Shaping a minibinder for a Flavobacterium helix-turn-helix protein

The target was a helix-turn-helix protein from Flavobacterium croceum, or possibly one domain of it: MIDSSKKYQKNKPENMPHVGNFINYYIVNQKLSKAQLARDLDVGNSTLNQYFKNESIQLAILWKISKLLNHNFVAQLAEYLYLPYKTKQEQKLEAHIALLEKRIEVLEIELNVYKKIHEK

The starting design was an 81-residue minibinder: GIENLSEEEQEEFRKIFELLLLSQNDDEDEEEISKEEALEIAADPNVRESFWYLVNYESIVDLSKEEGEEIFDFMLEEKLQ

The predicted pose of the binder on its target:
């Protein structure tokens, strides 16, 4: 029987990784337990395996899995959106870097003066 | 290209390849994938594309999808020997 939702949604979004494969890979790489994750999500093992065969997972489920496995899959997947975004913290860090770069410039000038005085 | 990768980069990609193949197995108690299983898993275009995404996430080397396919094929051929 043809799933009518799949009949109308043949194309995946451009540059979207297979989310299930990313989670499965992480679990194997970190030697974590899918059985334990299934218990923590209150689902059967076969249900969890079916989730991971899908290219996409409901955001609420992905959020729970990320918290349970202590890994930010949302940020990892965001690398492939290729959209500009700066958090408030990133803006603050950029400003701080600019101040530090100016301080380094000043210290380099001071060091060069010191070397000139003492190289006679 | 594969020849442009250091030995450390090749070993990193080999680890990603092996773990990705192993992750495709529903039986979490298995620790190795047979050559026959590797061929079946490698035929899945989603697996091949996932390798490219994982390599680009884990590595500072910015590979094209074509380069990722070449590296995947190299790792598969190496495993089948």
């Amino acid at each position: 029987m043809i799933d009518s939702s799949k009949k109308y949604q043949k194309n995946k979004p451009e540059n979207m990784p297979h989310v299930g494969n990313f989670i499965n890979y992480y679990i194997v790489n970190q030697k974590l337990s899918k059985a334990q994750l299934a218990r923590d999500l209150d689902v059967g093992n076969s249900t969890l395996n079916q989730y991971f065969k899908n290219e996409s997972i409901q955001l609420a489920i992905l959020w729970k899995i990320s918290k349970l496995l202590n890994h930010n899959f949302v940020a990892q997947l965001a690398e492939y959106l290729y959209l500009p975004y700066k958090t408030k913290q990133e803006q603050k860090l950029e400003a701080h870097i600019a101040l530090l770069e100016k301080r380094i410039e000043v210290l380099e000038i001071e060091l060069n003066v010191y070397k000139k005085i003492h190289e006679k | 290209g594969i020849e442009n990768l250091s030995e450390e980069e090749q070993e990193e990609f080999r680890k990603i390849f092996e773990l990705l193949l192993l992750s495709q197995n529903d039986d979490e108690d298995e620790e190795e994938i047979s050559k026959e299983e590797a061929l079946e898993i490698a035929a899945d275009p989603n697996v091949r594309e996932s390798f490219w995404y994982l390599v680009n996430y884990e590595s500072i080397v910015d590979l094209s999808k074509e380069e990722g396919e070449e590296i995947f094929d190299f790792m598969l051929e190496e495993k089948l020997q």

All structures and binding effects described here were predicted by computer, and none was measured in an experiment.

The site centered on a helical stretch of the target where F22, Y25 and V28 offered a hydrophobic surface, edged by the polar N21, N24 and N29. From the binder's first helix, I16, L19, L22 and S23 covered target Y25 and V28. From its third helix, Y53, L54 and Y57 lay over the area around target F22 and Y80. Binder Q24 and S50 hydrogen-bonded to target N21, while the acidic binder residues D26, E28 and E49 met target K53, K34 and K12, respectively.

Each variant below carried mutations in the binder and was built on the working design, meaning the best one found up to that point.

The first variant changed E to K at position 28, V to D at position 47 and E to Q at position 58. Judged against the starting design, its predicted hold on the target was far looser. Binder E28 had rested against target K34 and hydrogen-bonded to its backbone, whereas K28 found no lasting partner, plausibly because the two lysines repelled each other. Binder D47 gained a hydrogen bond to target N21, and position 58 still only grazed target Y25.

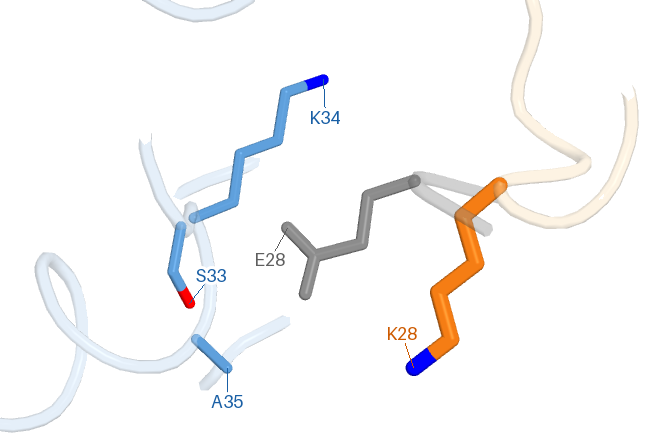
E to K at position 28, with the old side chain in gray, the new one in orange and target S33, K34 and A35 in blue. Throughout, dashed lines are the polar contacts of just the one model drawn; some don't hold up in repeat predictions, and the text doesn't count them.

Changing L to E at position 20, N to E at position 46 and L to P at position 54 impaired predicted binding. The binder took a different pose, with E46 leaving target H18 for target S46, Q50 and K53, and E20 forming a salt bridge with target K34. Binder P54 lost the leucine's packing against target F22 and Y25. Proline also tends to disrupt helices, which may have added to the cost.

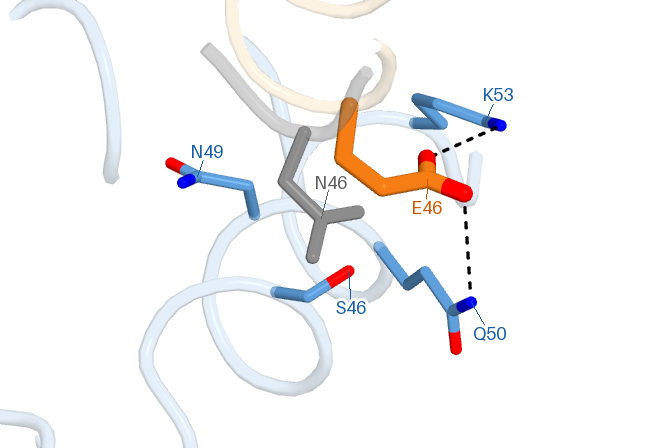
N to E at position 46 near target S46, N49, Q50 and K53, with the old binder laid onto the new pose.

For L to I at position 19 with A to K at position 43, the computed verdict was beneficial. Binder I19 touched target Y25, V28 and N29 just as leucine had, and position 43 made no stable contact in either form, so the contacts did not explain the gain. Both mutations entered the working design.

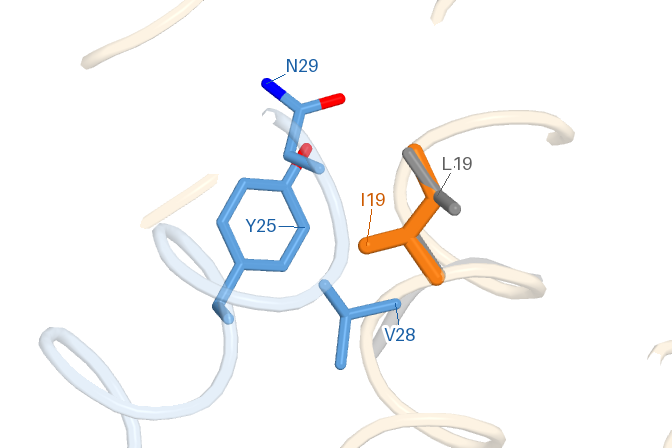
L to I at position 19 beside target Y25, V28 and N29.

With K to R at position 15 and E to D at position 28, the modelled hold was about as firm as the working design's. Binder R15 added a hydrogen bond to target N29, but the shorter D28 lost the bonds to the backbone of target K34 and A35. The effects may have cancelled, or both may have been small. Neither mutation was kept.

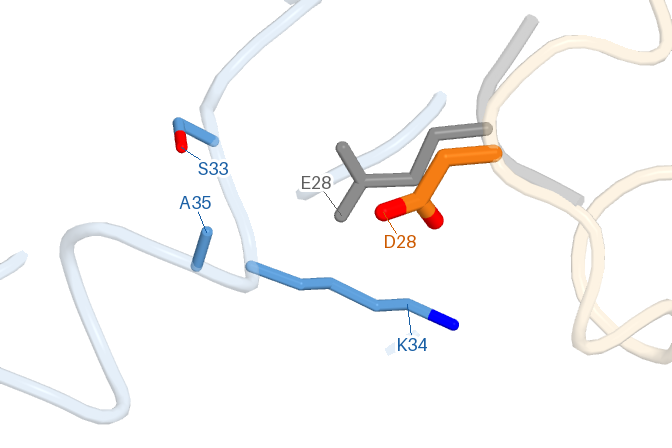
E to D at position 28 beside target S33, K34 and A35.

Changing S to L at position 23 and E to Q at position 58 severely impaired predicted binding. The small binder S23 had fitted against target N24 and V28. Leucine met target N24 and Y25 instead, and binder E28 lost its contacts with target K34 and A35, suggesting that the extra bulk displaced the neighboring loop. Binder Q58 only brushed target Y25, though a share of the blame could not be excluded.

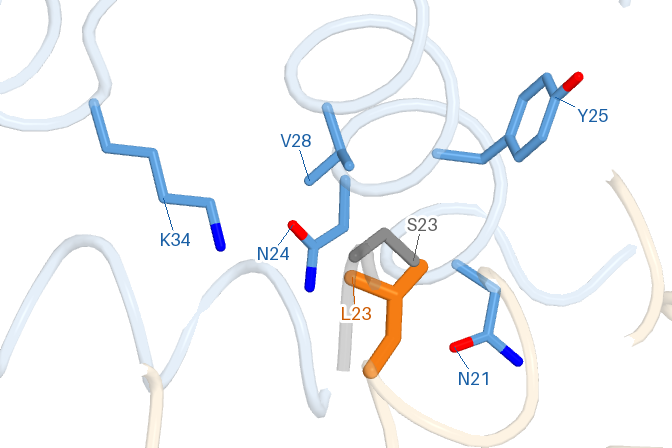
S to L at position 23 among target N21, N24, Y25, V28 and K34.

The next variant combined L to F at position 5, K to R at position 15 and Y to M at position 53, and the prediction was favorable. Binder F5, like the leucine before it, had no steady partner on the target, while R15 again bonded to target N29. Binder M53 gave up the tyrosine's contacts with target N15 and M16 but kept target P17, F22 and Y80, so a flexible hydrophobic side chain seemed sufficient there. Binder E58 also gained a hydrogen bond to target Y25. All three mutations were carried forward, with the credit unresolved.

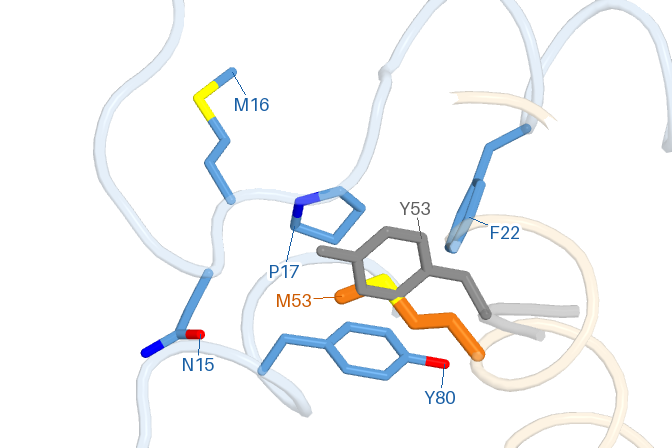
Y to M at position 53 among target N15, M16, P17, F22 and Y80.

After I to F at position 19, L to I at position 22 and N to D at position 46, the predicted hold was far looser than the working design's. Binder F19 contacted target N24 in place of N29, binder positions 22 and 23 came off target V28, and binder R15 lost its hydrogen bond. The large ring may have unseated the first helix. Binder D46 gained a salt bridge with target K12, but also sat near the like charge of target E55.

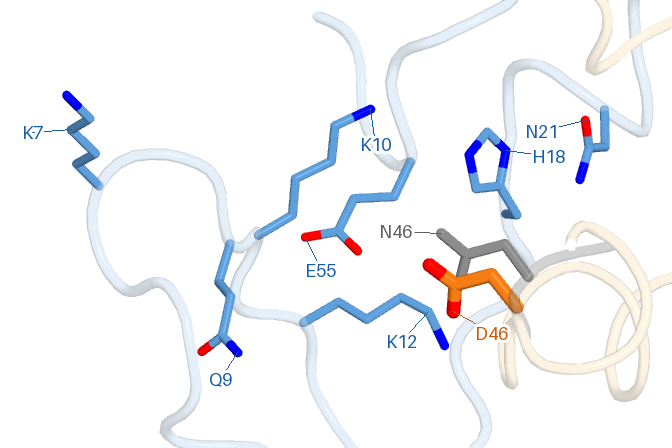
N to D at position 46, with target residues including K12, H18, N21 and E55.

Changing N to D at position 4 and L to I at position 63 hardly moved predicted binding. Both were loop positions without lasting target contacts before or after, and the working design stayed as it was.

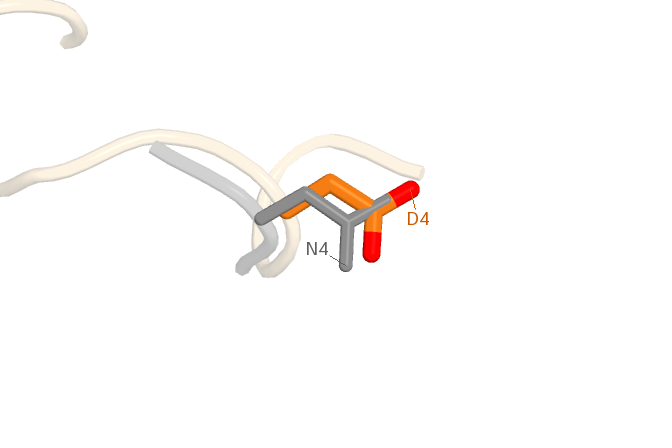
N to D at position 4, with no target residue near enough to be drawn.

For I to N at position 19, Y to W at position 57 and L to I at position 63, the computed effect was inconsequential. Binder N19 still lay against target Y25 and V28 and added a hydrogen bond to target N29, perhaps compensating for its polarity. Binder W57 covered target Q76 and E79 as tyrosine had, and I63 remained out of contact. None was adopted.

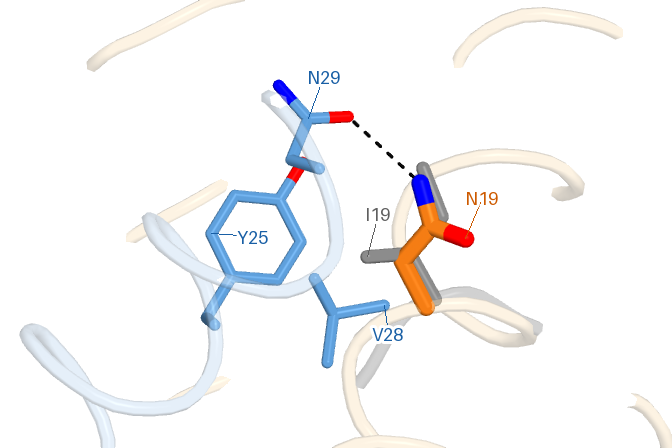
I to N at position 19 beside target Y25, V28 and N29.

With K to G at position 43 and D to L at position 44, the modelled hold was neither clearly firmer nor looser, and the pair was set aside. Neither position engaged the target steadily. Elsewhere, binder W52 and M53 picked up target P13, while binder E58 lost its bond to target Y25.

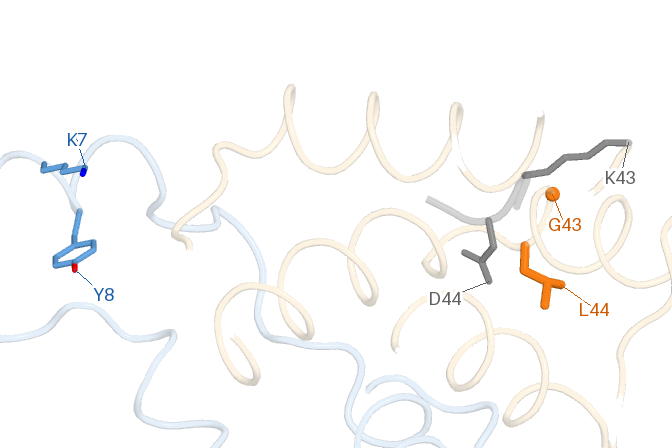
D to L at position 44 and K to G at position 43, with target K7 and Y8.

Combining I to N at position 19, E to Q at position 49 and L to I at position 63 left predicted binding about the same, and the working design stood. Binder N19 again bonded to target N29. The neutral binder Q49 lost the salt bridge with target K12, which suggested that this bridge was dispensable, at least alongside new packing of binder W52 and M53 against target P13.

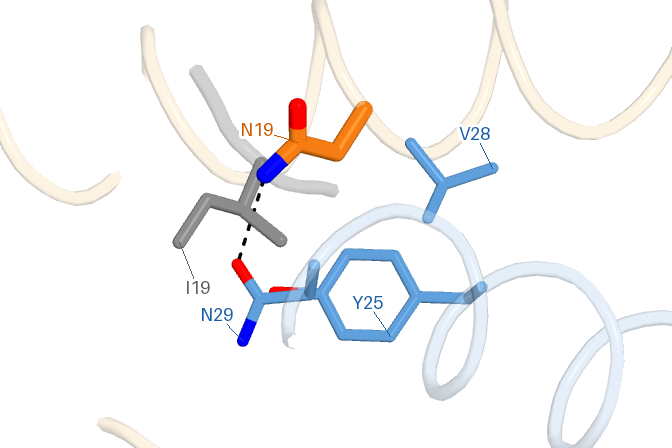
I to N at position 19, shown with target Y25, V28 and N29.

For D to I at position 44 with E to Y at position 49, the computed verdict was strongly detrimental. The binder could not be placed reliably on the target, so there were no new contacts to interpret. Other variants had lost either acidic residue without harm, which pointed tentatively to these particular replacements or their combination.

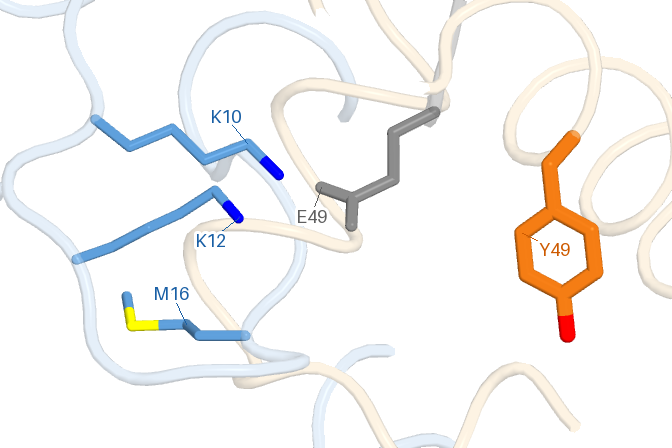
E to Y at position 49 near target K10, K12 and M16, with the variant laid onto the earlier design's pose.

With E to D at position 28 and S to T at position 64, the predicted hold roughly matched the working design's, and neither was retained. Binder D28 kept the hydrogen bond to the backbone of target K34, although it lost the one to target A35 and the surrounding packing. Binder position 64 stayed out of the interface.

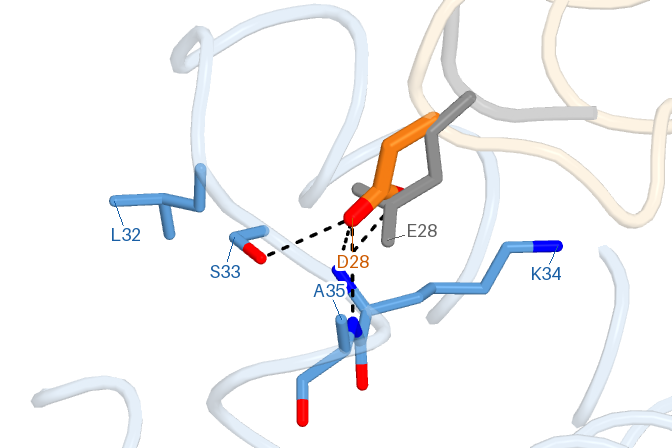
E to D at position 28 beside target L32, S33, K34 and A35.

Changing E to D at position 49, L to A at position 54 and E to R at position 58 weakened predicted binding. Binder D49 lost the salt bridge with target K12, A54 gave up close packing against target F22 and Y25, and R58 no longer engaged target Y25. Alanine was probably too small to cover those aromatic rings, though the three losses could not be separated.

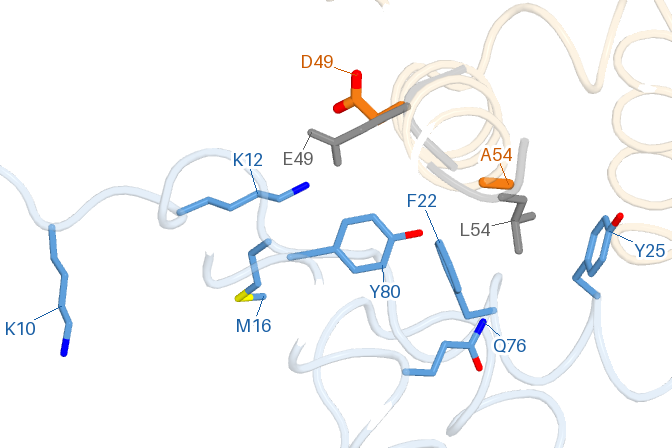
L to A at position 54 and E to D at position 49, with target residues including K12, F22, Y25 and Y80.

Pairing E to D at position 28 with Y to W at position 57 was computed to be of little consequence, and the working design was unchanged. This time binder D28 held the backbone of both target K34 and A35 and also bonded to target S33, so either acidic side chain appeared able to serve. Binder W57 again preserved the contacts with target Q76 and E79.

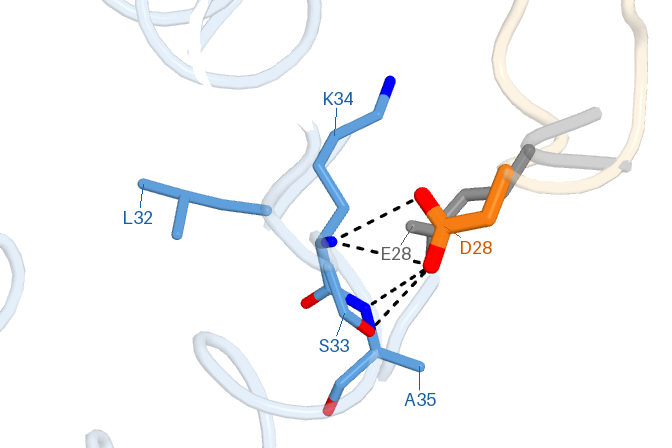
E to D at position 28, shown with target L32, S33, K34 and A35.

After I to V at position 16, I to V at position 19 and E to L at position 58, the modelled hold was much as before, so the variant was dropped. The smaller valines preserved the isoleucines' contacts around target Y25. Binder L58 could not hydrogen-bond to that tyrosine but still leaned on it, now joined by binder L20.

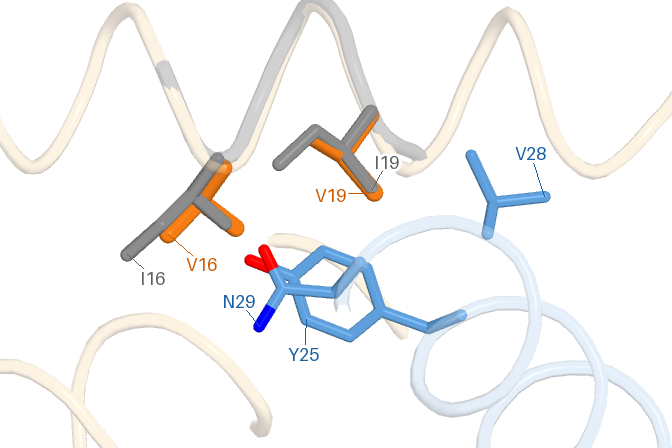
I to V at positions 16 and 19 beside target Y25, V28 and N29.

Changing I to N at position 19 and N to L at position 25 made little difference to predicted binding, and neither went forward. Binder N19 once more bonded to target N29, and L25 only skimmed target K34, as asparagine had. Binder L20 gained contact with target Y25, while binder L22 slipped off target V28.

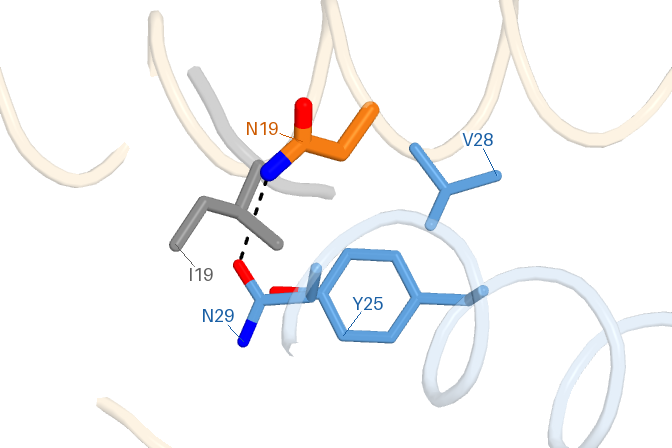
I to N at position 19 near target Y25, V28 and N29.

For I to M at position 16, L to H at position 22 and D to W at position 26, the computed verdict was neutral, and the working design stood. Binder M16 and H22 maintained contact with target Y25 and V28, respectively. Binder W26 exchanged the salt bridge with target K53 for broad packing across target K34, N45, L48 and N49, possibly an even trade.

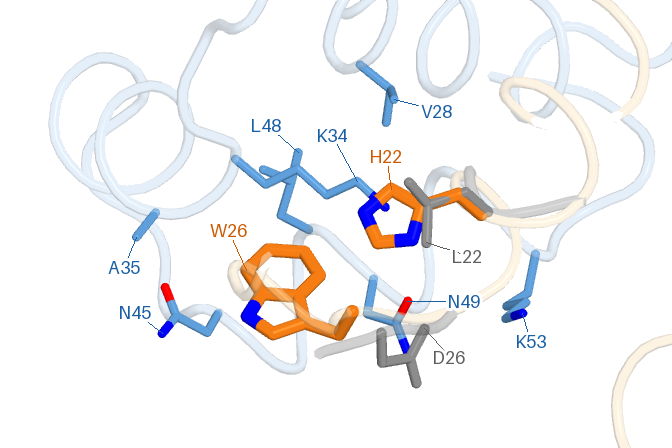
D to W at position 26 and L to H at position 22, with target residues including V28, K34, N45, L48, N49 and K53.

With I to V at position 19, N to S at position 46 and L to M at position 54, the predicted hold was firmer than the working design's. The pose shifted, and binder S46 stayed against target H18 while adding side-chain and backbone hydrogen bonds to target N21. Binder V19 and M54 kept their predecessors' partners, binder L20 settled on target Y25, and binder W52 and M53 reached target P13. Binder S50 and Y57 lost some packing. Since V19 had appeared in a neutral variant, the small polar serine or the flexible methionine seemed likelier contributors, but neither was tested alone. All three were kept.

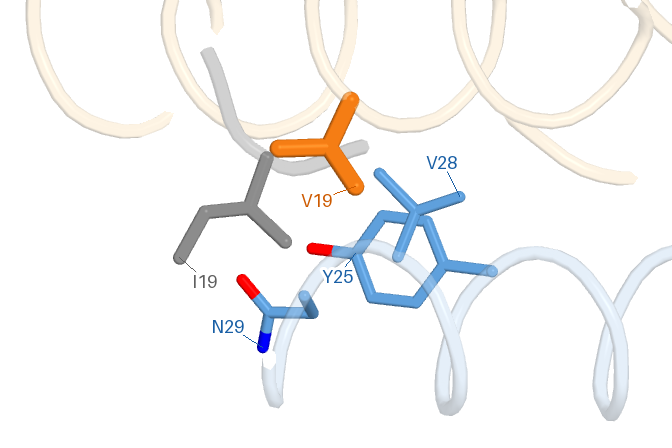
I to V at position 19 beside target Y25, V28 and N29.

That variant was the best overall, with a confidently modelled interface and far better predicted binding than the start. It differed from the starting binder by F5, R15, V19, K43, S46, M53 and M54: GIENFSEEEQEEFRRIFEVLLLSQNDDEDEEEISKEEALEIAKDPSVRESFWMMVNYESIVDLSKEEGEEIFDFMLEEKLQ

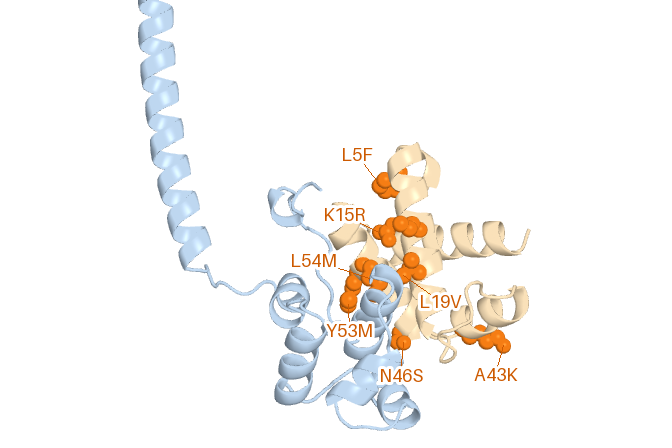
The final complex, with the target in pale blue, the binder in pale orange and side chains that differ from the start as orange spheres.

Taken together, the predictions favored a binder that covered target F22, Y25 and V28 with medium-sized, mostly hydrophobic side chains. That meant isoleucine, valine or methionine at binder position 16, isoleucine or valine at 19 (with asparagine tolerated), leucine or histidine at 22, a small serine at 23, and methionine or leucine at 54. Methionine at 53 and an aromatic residue at 57 extended the cover toward target P17, E79 and Y80. Around this core, they favored hydrogen bonds from binder R15 to target N29 and from binder Q24, S46 and S50 to target N21, plus an acidic residue at position 28 facing the backbone of target K34 and A35. In the final model, binder W52, V61 and D62 also held the target loop from Q9 to P13, though these positions were never varied. The salt bridges from binder positions 26 and 49 appeared replaceable.

The predictions disfavored variants with added bulk at binder position 19 or 23, lysine at 28, an acidic residue at 46, tyrosine at 49, proline or alanine at 54, or glutamine or arginine at 58. Each of those came with other mutations, so they are best treated as choices to be wary of, with their individual costs unknown.